The starting design is a 125-residue nanobody (VHH) modelled against a MerR family transcriptional regulator from Pseudomonadota. What is described here as a structure or an effect on binding is computed, not measured.

Target sequence: MENGNRLPQLAICILEEQTQVTLADLCHACAVHAERIIELVDIGLLEPRGREPARWRFSGASLQRARRALRLQRDIGVDLAGAALALELLDEIESLRARLRALGGE

Starting design: QVQLVESGGGSVQAGGSLRLSCVASGDTFGIFIMGWFRQAPGKEREGVAALFTDDGETYYADSVKGRFTVSLDNAKNTVYLQMNSLKPEDTALYYCAAAGPDPSSGSYNDAKVYWGQGTQVTVSA

This is the structural model for those sequences.
């Protein structure tokens, strides 16, 4: 039975808001070794459920954050601290846009 | 506040083609994945196809691989589902879905999913 087709399930998990993305799924989707994902968790960029890496479960939003961080490092050459800063700034932009929507802006 | 509106459904004979469209409007900043689900009478809703909006990487259910193609026009915030070689078992109500960060959450590790109303696809033998 072919089990190498987990990526379609991952996209479905994201759209169904399920927290069933494992560390192995993230590594496969992002084409990185586990150490890279563990670093993202250690600095707080990713917040899985579970106490140990083998038991971690990530949301679809965590997959996207991992993809963004790793692409920033690969494509722009920022280190991990730079990627983390960039993602914090993007979070702030979304927060500010949410405030504008609450004030009747669009 | 993201609204999704599907169109393009209808009736077609087996072997035919249809193209579904889903237009996203509102505050679409942060939407990072869009996709299609379907639900046939008496069955559970199932994922059909999806794509990431940043690099266009696509995903398909095994039952539709090679027959369906999902694509995105970022300028129009529109995702398409090209359905070829349709079979009666493809008959279902097709829903568009999109996900982005949850604005009500204290964590950007959470996502919010938006759903369309659905468009009916009927494939007759």
């Amino acid at each position: 039975m072919e089990n190498g087709n987990r990526l379609p399930q991952l996209a479905i998990c994201i759209l169904e808001e399920q927290t069933q993305v494992t560390l192995a799924d993230l590594c496969h989707a992002c084409a990185v070794h586990a150490e890279r994902i563990i670093e993202l968790v250690d600095i707080g960029l990713l917040e899985p459920r579970g106490r140990e890496p083998a038991r971690w479960r990530f949301s679809g939003a965590s997959l996207q954050r991992a993809r963004r961080a790793l692409r920033l490092q690969r494509d722009i050459g920022v280190d991990l601290a730079g990627a983390a800063l960039a993602l914090e700034l993007l979070d702030e932009i979304e927060s500010l846009r949410a405030r504008l929507r609450a004030l009747g802006g669009e | 506040q993201v609204q999704l509106v599907e169109s393009g459904g209808g009736s077609v004979q087996a072997g035919g083609s249809l193209r579904l469209s889903c237009v996203a409007s509102g505050d679409t900043f942060g939407i990072f994945i869009m996709g299609w689900f379907r639900q046939a009478p008496g069955k559970e809703r199932e994922g059909v196809a999806a794509l990431f909006t940043d690099d266009g990487e696509t995903y398909y259910a095994d039952s539709v691989k090679g027959r369906f193609t999902v694509s995105l026009d970022n300028a129009k915030n529109t995702v398409y589902l090209q359905m070829n070689s349709l079979k009666p078992e493809d008959t279902a109500l097709y829903y568009c879905a999109a996900a982005g960060p949850d604005p009500s959450s204290g964590s950007y590790n959470d996502a919010k999913v938006y759903w369309g109303q659905g468009t009916q696809v009927t494939v007759s033998a």

Residues are numbered sequentially along each chain, not by an antibody scheme. The binder's I33, F37, F52 and Y59 cover a largely nonpolar helical stretch of the target, from L7 to L15. In CDR2, D54, D55 and E57 pair with target R67, while in CDR1, D27 pairs with target R101. CDR3 hydrogen bonds to target E47, S59 and S62. Each mutant is built on and compared with the working design, the best one so far.

## Mutant 1

Binding is evaluated for I33→R + A50→P, which is predicted to hurt it severely. I33 lies against target A11, I14 and L15, with A50 at the edge of the same patch. The mutant has no reliable docked structure. A buried charge or a proline-distorted strand could each be responsible.

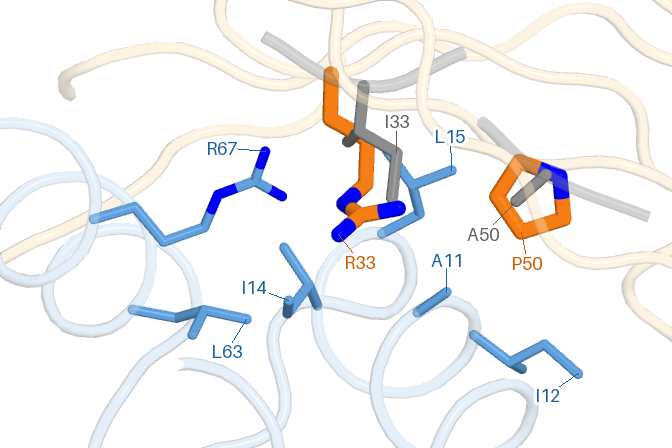
I33→R + A50→P near target A11, I14 and L15, with old side chains gray, new ones orange and target residues blue. The close-ups each come from a single predicted structure, whose polar contacts are dashed; the discussion ignores those that don't recur across predictions.

## Mutant 2

Where F32→Y + A50→K is made, predicted affinity falls steeply. F32 originally rests on target I14 and Q64, but the mutant cannot be placed with confidence. A long, charged lysine beside target A11 and L15 is a plausible cause, though the tyrosine may contribute.

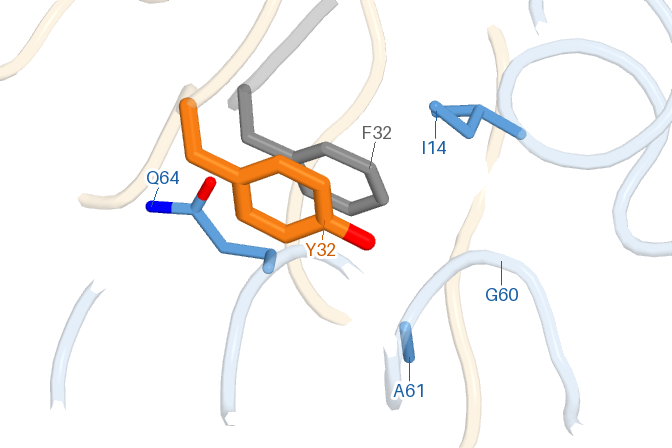
F32→Y beside target I14, G60, A61 and Q64.

## Mutant 3

Modelling suggests that, upon F29→D + A111→Q, the binder gains a great deal of affinity. Position 29 trades packing on target I93 and R97 for a salt bridge with R101. A111 only grazes the target, whereas the longer Q111 hydrogen bonds to the backbone of target I14, G60 and A61. Both polar additions plausibly help, but their shares are unresolved. This becomes the working design.

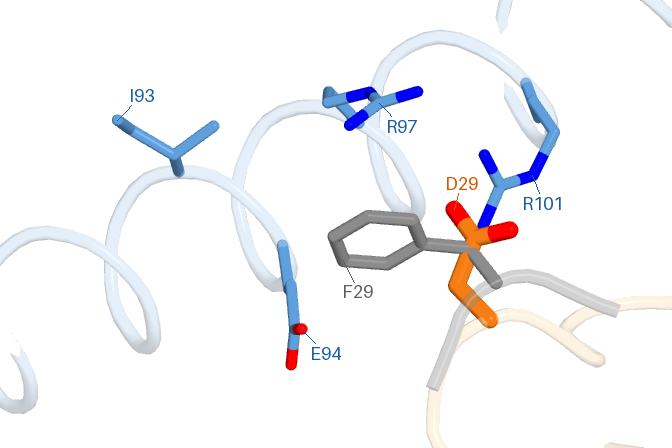
F29→D near target I93, E94, R97 and R101.

## Mutant 4

I33→V + Y108→R probably leaves the binder holding the target more tightly. V33 keeps isoleucine's contacts with target A11, I14 and L15. R108 replaces a hydrogen bond to the backbone of target D91 with salt bridges to D91 and E94, which may outweigh repulsion from nearby target R65. Both substitutions are carried forward.

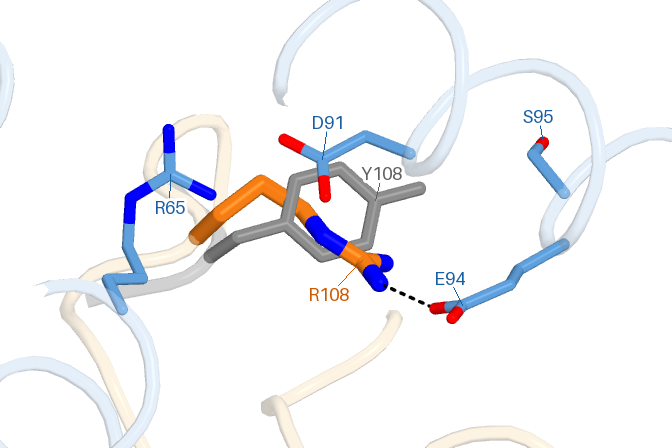
Y108→R among target R65, D91, E94 and S95.

## Mutant 5

Evaluated for binding, F52→I is predicted to weaken it. The phenylalanine ring spans target L7, L10, A11, I14 and L63, while isoleucine reaches only A11. Binder D54 also loses its salt bridge with target R67. A nonpolar side chain apparently needs enough reach to fill this site.

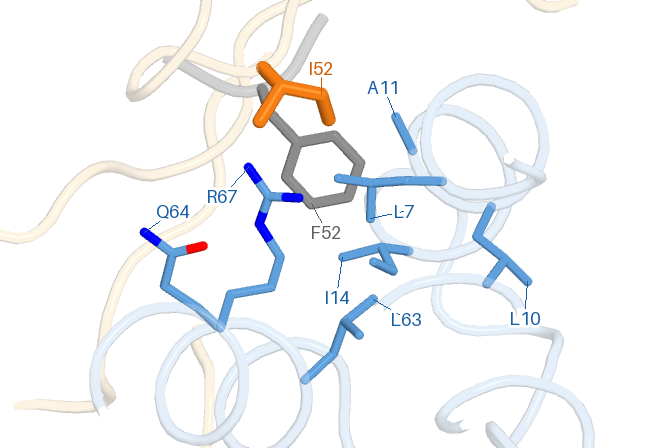
F52→I facing target L7, L10, A11, I14 and L63.

## Mutant 6

With V33→K + D55→E, computed affinity drops sharply. No dependable pose remains to show what becomes of the D55 salt bridge with target R67. As in mutant 1, a positive charge at position 33 probably suits the nonpolar patch poorly, although neither mutant tests it alone.

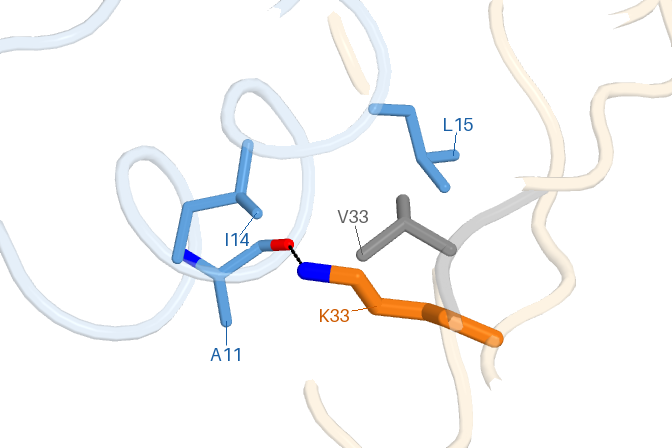
V33→K beside target A11, I14 and L15.

## Mutant 7

Modelling suggests that, upon G26→S + N109→Y, the binder loses affinity. Position 26 has little contact in either form. N109 hydrogen bonds to the backbone of target L45 and E47 and to S59 and S62, whereas Y109 merely lies against target E47 and R65. Losing that network is the likelier cause.

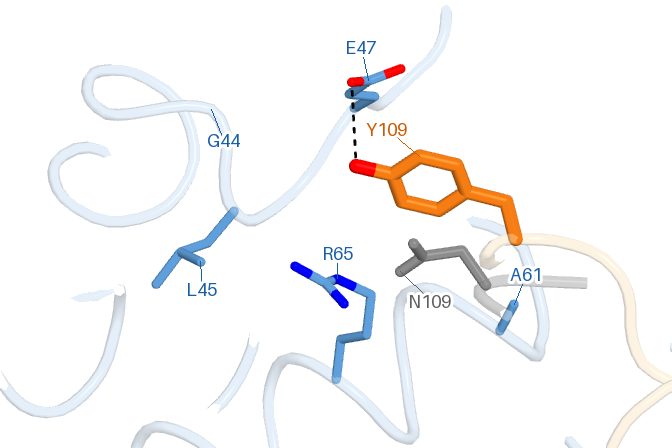
N109→Y near target L45, E47, A61 and R65, with the old binder overlaid on the new pose.

## Mutant 8

D29→Y + F52→W probably leaves the binder holding the target about as tightly. In the working design, D29's only steady contact is now with target E94, and tyrosine keeps it. W52 retains the phenylalanine's contacts, adds target R67 and hydrogen bonds to the backbone of L7. The site appears to accept a larger ring, but neither substitution is kept.

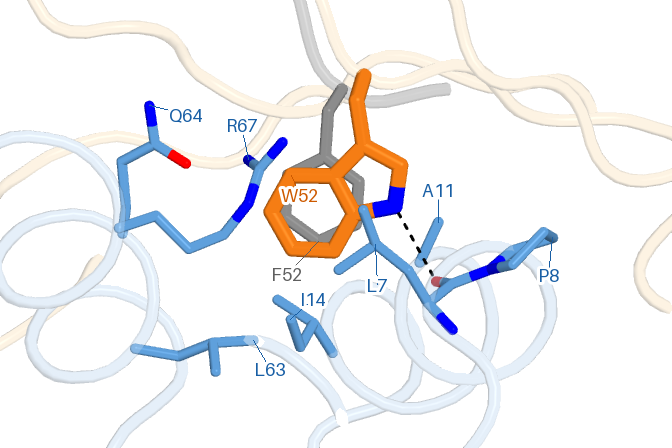
F52→W among target L7, A11, I14, L63 and R67.

## Mutant 9

Binding is evaluated for F52→Y + S107→E, which is predicted to impair it. Y52 hydrogen bonds to the backbone of target A11 and touches R67, but gives up L7, L10, I14 and L63. E107 loses serine's hydrogen bond to target E47, perhaps through charge repulsion. Either loss could account for the result.

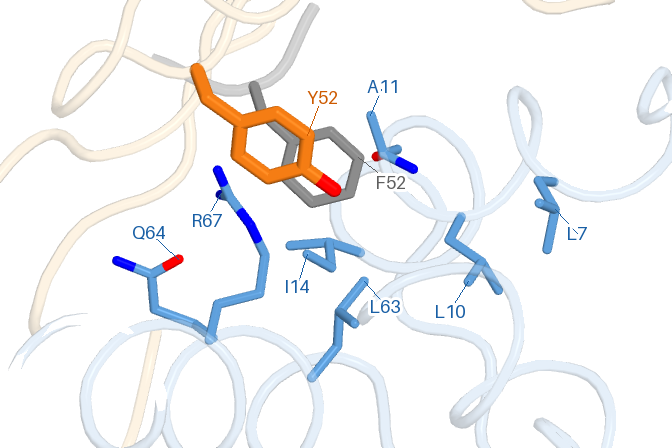
F52→Y near target L7, A11, I14, L63 and R67.

## Mutant 10

Where D27→G + A98→I is made, predicted affinity plunges. Glycine removes the salt bridge with target R101. Binder position 98 only brushes target L15 either way, yet binder A50 and F52 lose packing, so the bulkier isoleucine may also disturb the fit.

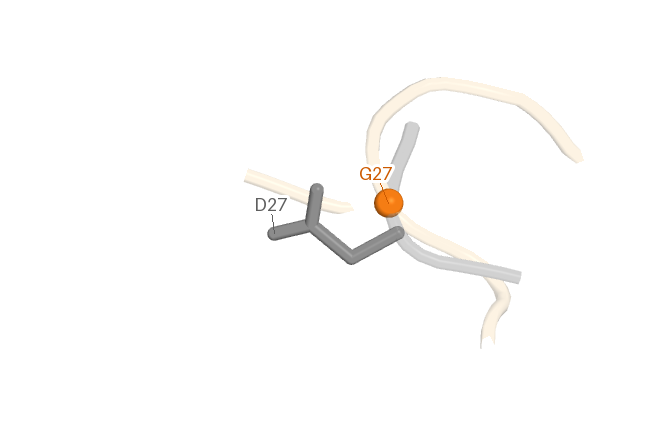
D27→G, with the old binder overlaid on the new pose and no target residue close enough to draw.

## Mutant 11

Modelling suggests that, upon F32→G, the binder loses much of its affinity. F32 covers target I14, G60, A61 and Q64, while glycine scarcely reaches Q64. Binder A50 also loses contact with target A11 and I12. The ring therefore seems to both fill this surface and steady the surrounding interface.

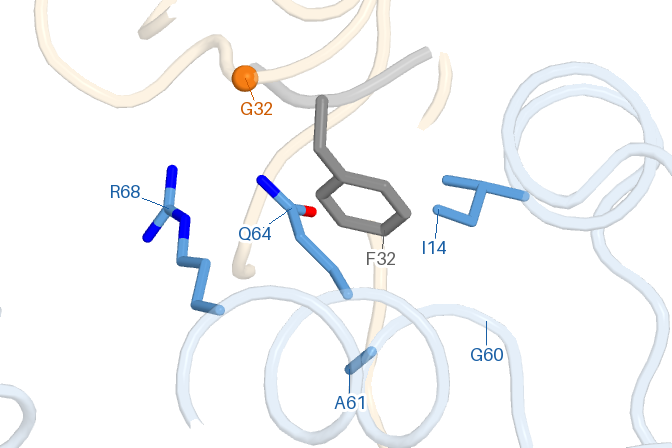
F32→G beside target I14, G60, A61 and Q64.

## Mutant 12

T28→D probably leaves binding about as tight as before. T28 only skims target R101, and aspartate makes no lasting contact. An acid apparently gains nothing from a nearby arginine that it does not engage. The working design is unchanged.

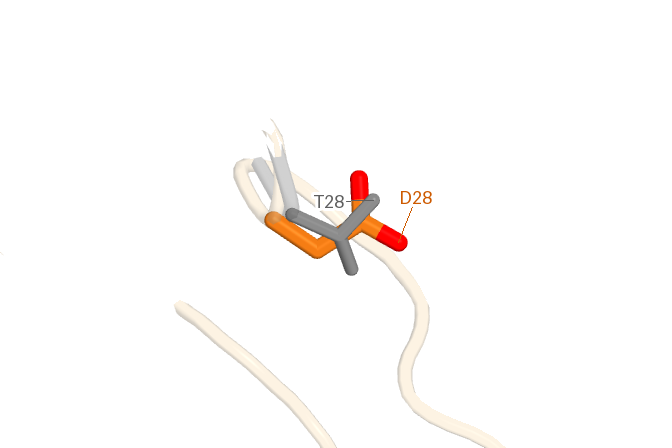
T28→D, with no target residue close enough to draw.

## Mutant 13

Evaluated alone, the reversal R108→Y is predicted to hurt binding. Tyrosine still contacts target R65 and D91 and regains its backbone hydrogen bond, but the salt bridges with D91 and E94 disappear. This isolates a benefit of arginine, most likely from charge pairing.

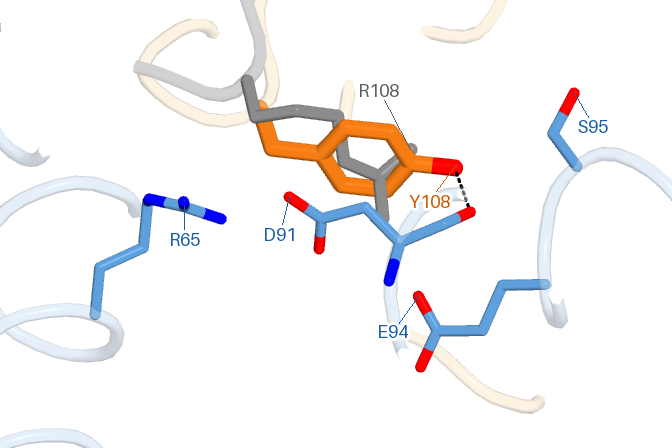
R108→Y among target R65, D91, E94 and S95.

## Mutant 14

With N109→D, computed affinity slips. The hydrogen bonds to target S59 and S62 survive, but those to the backbone of L45 and E47 do not. Aspartate, like the earlier tyrosine, lacks asparagine's amide donor, which probably explains the loss. It also brings a negative charge beside target E47.

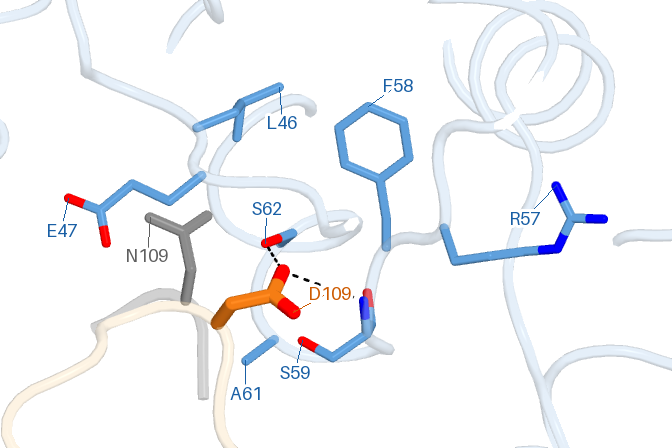
N109→D near target L46, E47, S59 and S62.

## Mutant 15

Modelling suggests that, upon T58→S + Y59→F, the binder retains its affinity. Position 58 loses only a glancing contact with target P8. F59 stays on target P8 and Q9, exchanging I12 for L10 and A11, so the tyrosine hydroxyl appears dispensable. Neither substitution is adopted.

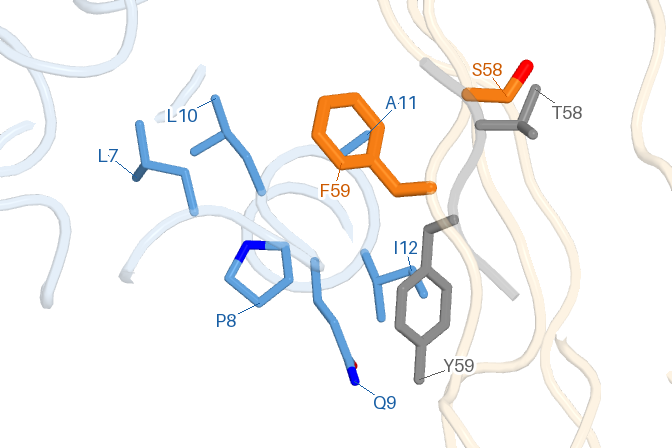
T58→S + Y59→F along target P8, Q9, L10, A11 and I12.

## Mutant 16

T28→N + D110→Y probably leaves the binder holding the target less tightly. Position 28 remains marginal to target R101, and position 110 to target S59 and A61, with tyrosine also grazing E47. These contacts do not explain the decline.

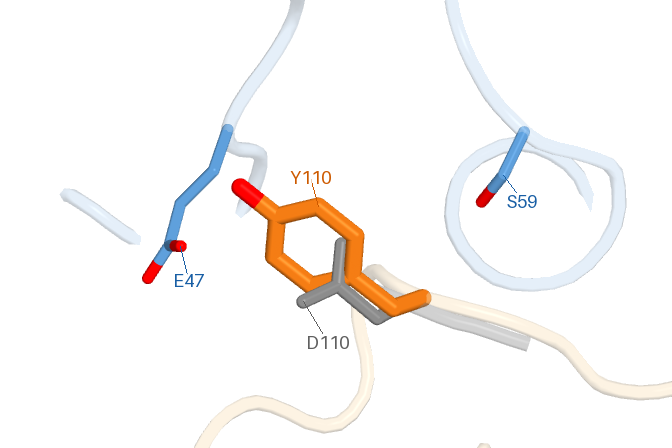
D110→Y near target E47 and S59.

## Mutant 17

Binding is evaluated for F32→W + D55→E, which is predicted to reduce it. W32 keeps target A61 and Q64 but loses I14 and G60. E55 switches its salt bridge from target R67 to R71 and approaches the like-charged D75. Both larger side chains may fit less well, and their effects are not separated.

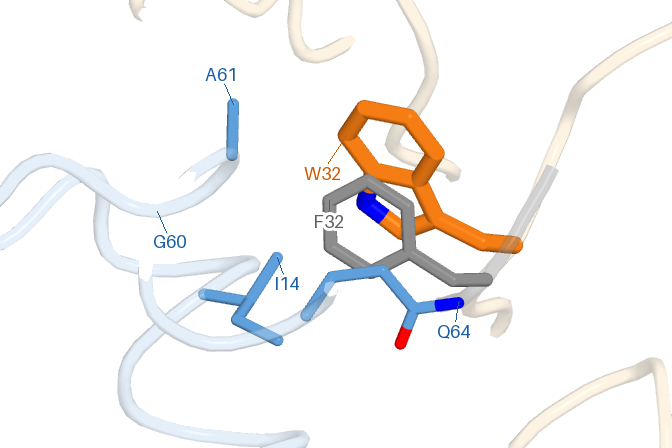
F32→W beside target I14, G60, A61 and Q64.

## Mutant 18

Where G56→S is made, predicted affinity climbs. Neither residue contacts the target consistently. Binder Q111 regains a hydrogen bond to the backbone of target A61, but it also does so in mutants 8, 12 and 15 without benefit. The contacts thus leave the gain unexplained, though serine might stiffen CDR2. The substitution is kept.

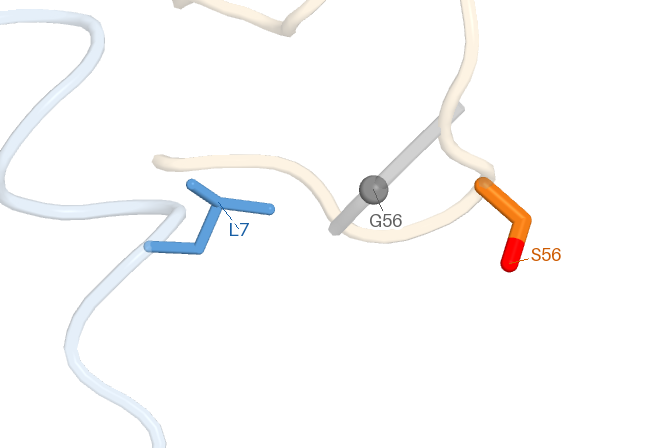
G56→S near target L7.

## The final design and what the target favors

Mutant 18 is the best design overall and carries F29→D + I33→V + G56→S + Y108→R + A111→Q. It is predicted to bind far better than the starting design, with a confidently modelled interface in which D29 pairs with both target R97 and R101.

Final design: QVQLVESGGGSVQAGGSLRLSCVASGDTDGIFVMGWFRQAPGKEREGVAALFTDDSETYYADSVKGRFTVSLDNAKNTVYLQMNSLKPEDTALYYCAAAGPDPSSGSRNDQKVYWGQGTQVTVSA

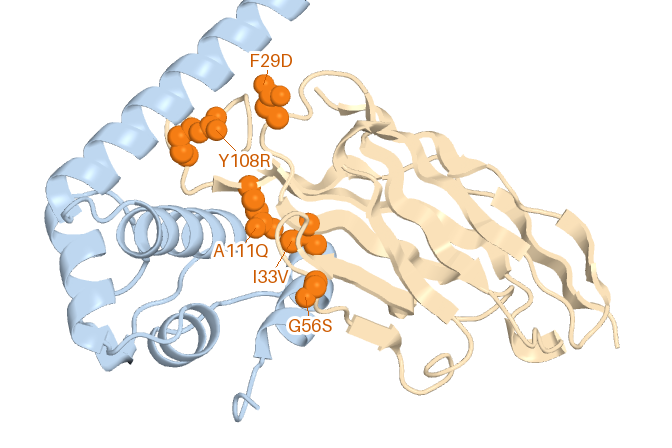
The final complex, with the target pale blue, the binder pale orange and side chains that differ from the start as orange spheres.

The predictions favor a nonpolar center over target L7, A11, I12, I14, L15 and L63. On the binder, this means phenylalanine at 32, valine or isoleucine at 33, a small residue at 50, and a broad ring at 52, either phenylalanine or apparently tryptophan. F37 and an aromatic residue at 59 complete the surface.

Around that center, they favor matched charges and well-placed hydrogen bonds. Binder D27 faces target R101, D54 and D55 face target R67, and R108 bridges target D91 and E94. The amides of N109 and Q111 bond to the target backbone, although Q111 is only tested together with D29. Serine is preferred to glycine at 56, for reasons that remain unclear.

The predictions argue against shrinking the rings at 32 or 52, replacing the amide at 109, or returning to tyrosine at 108. On the weaker evidence of paired substitutions, they also disfavor positive charges at 33 or 50, an acid at 107 beside target E47, and removal of the acid at 27.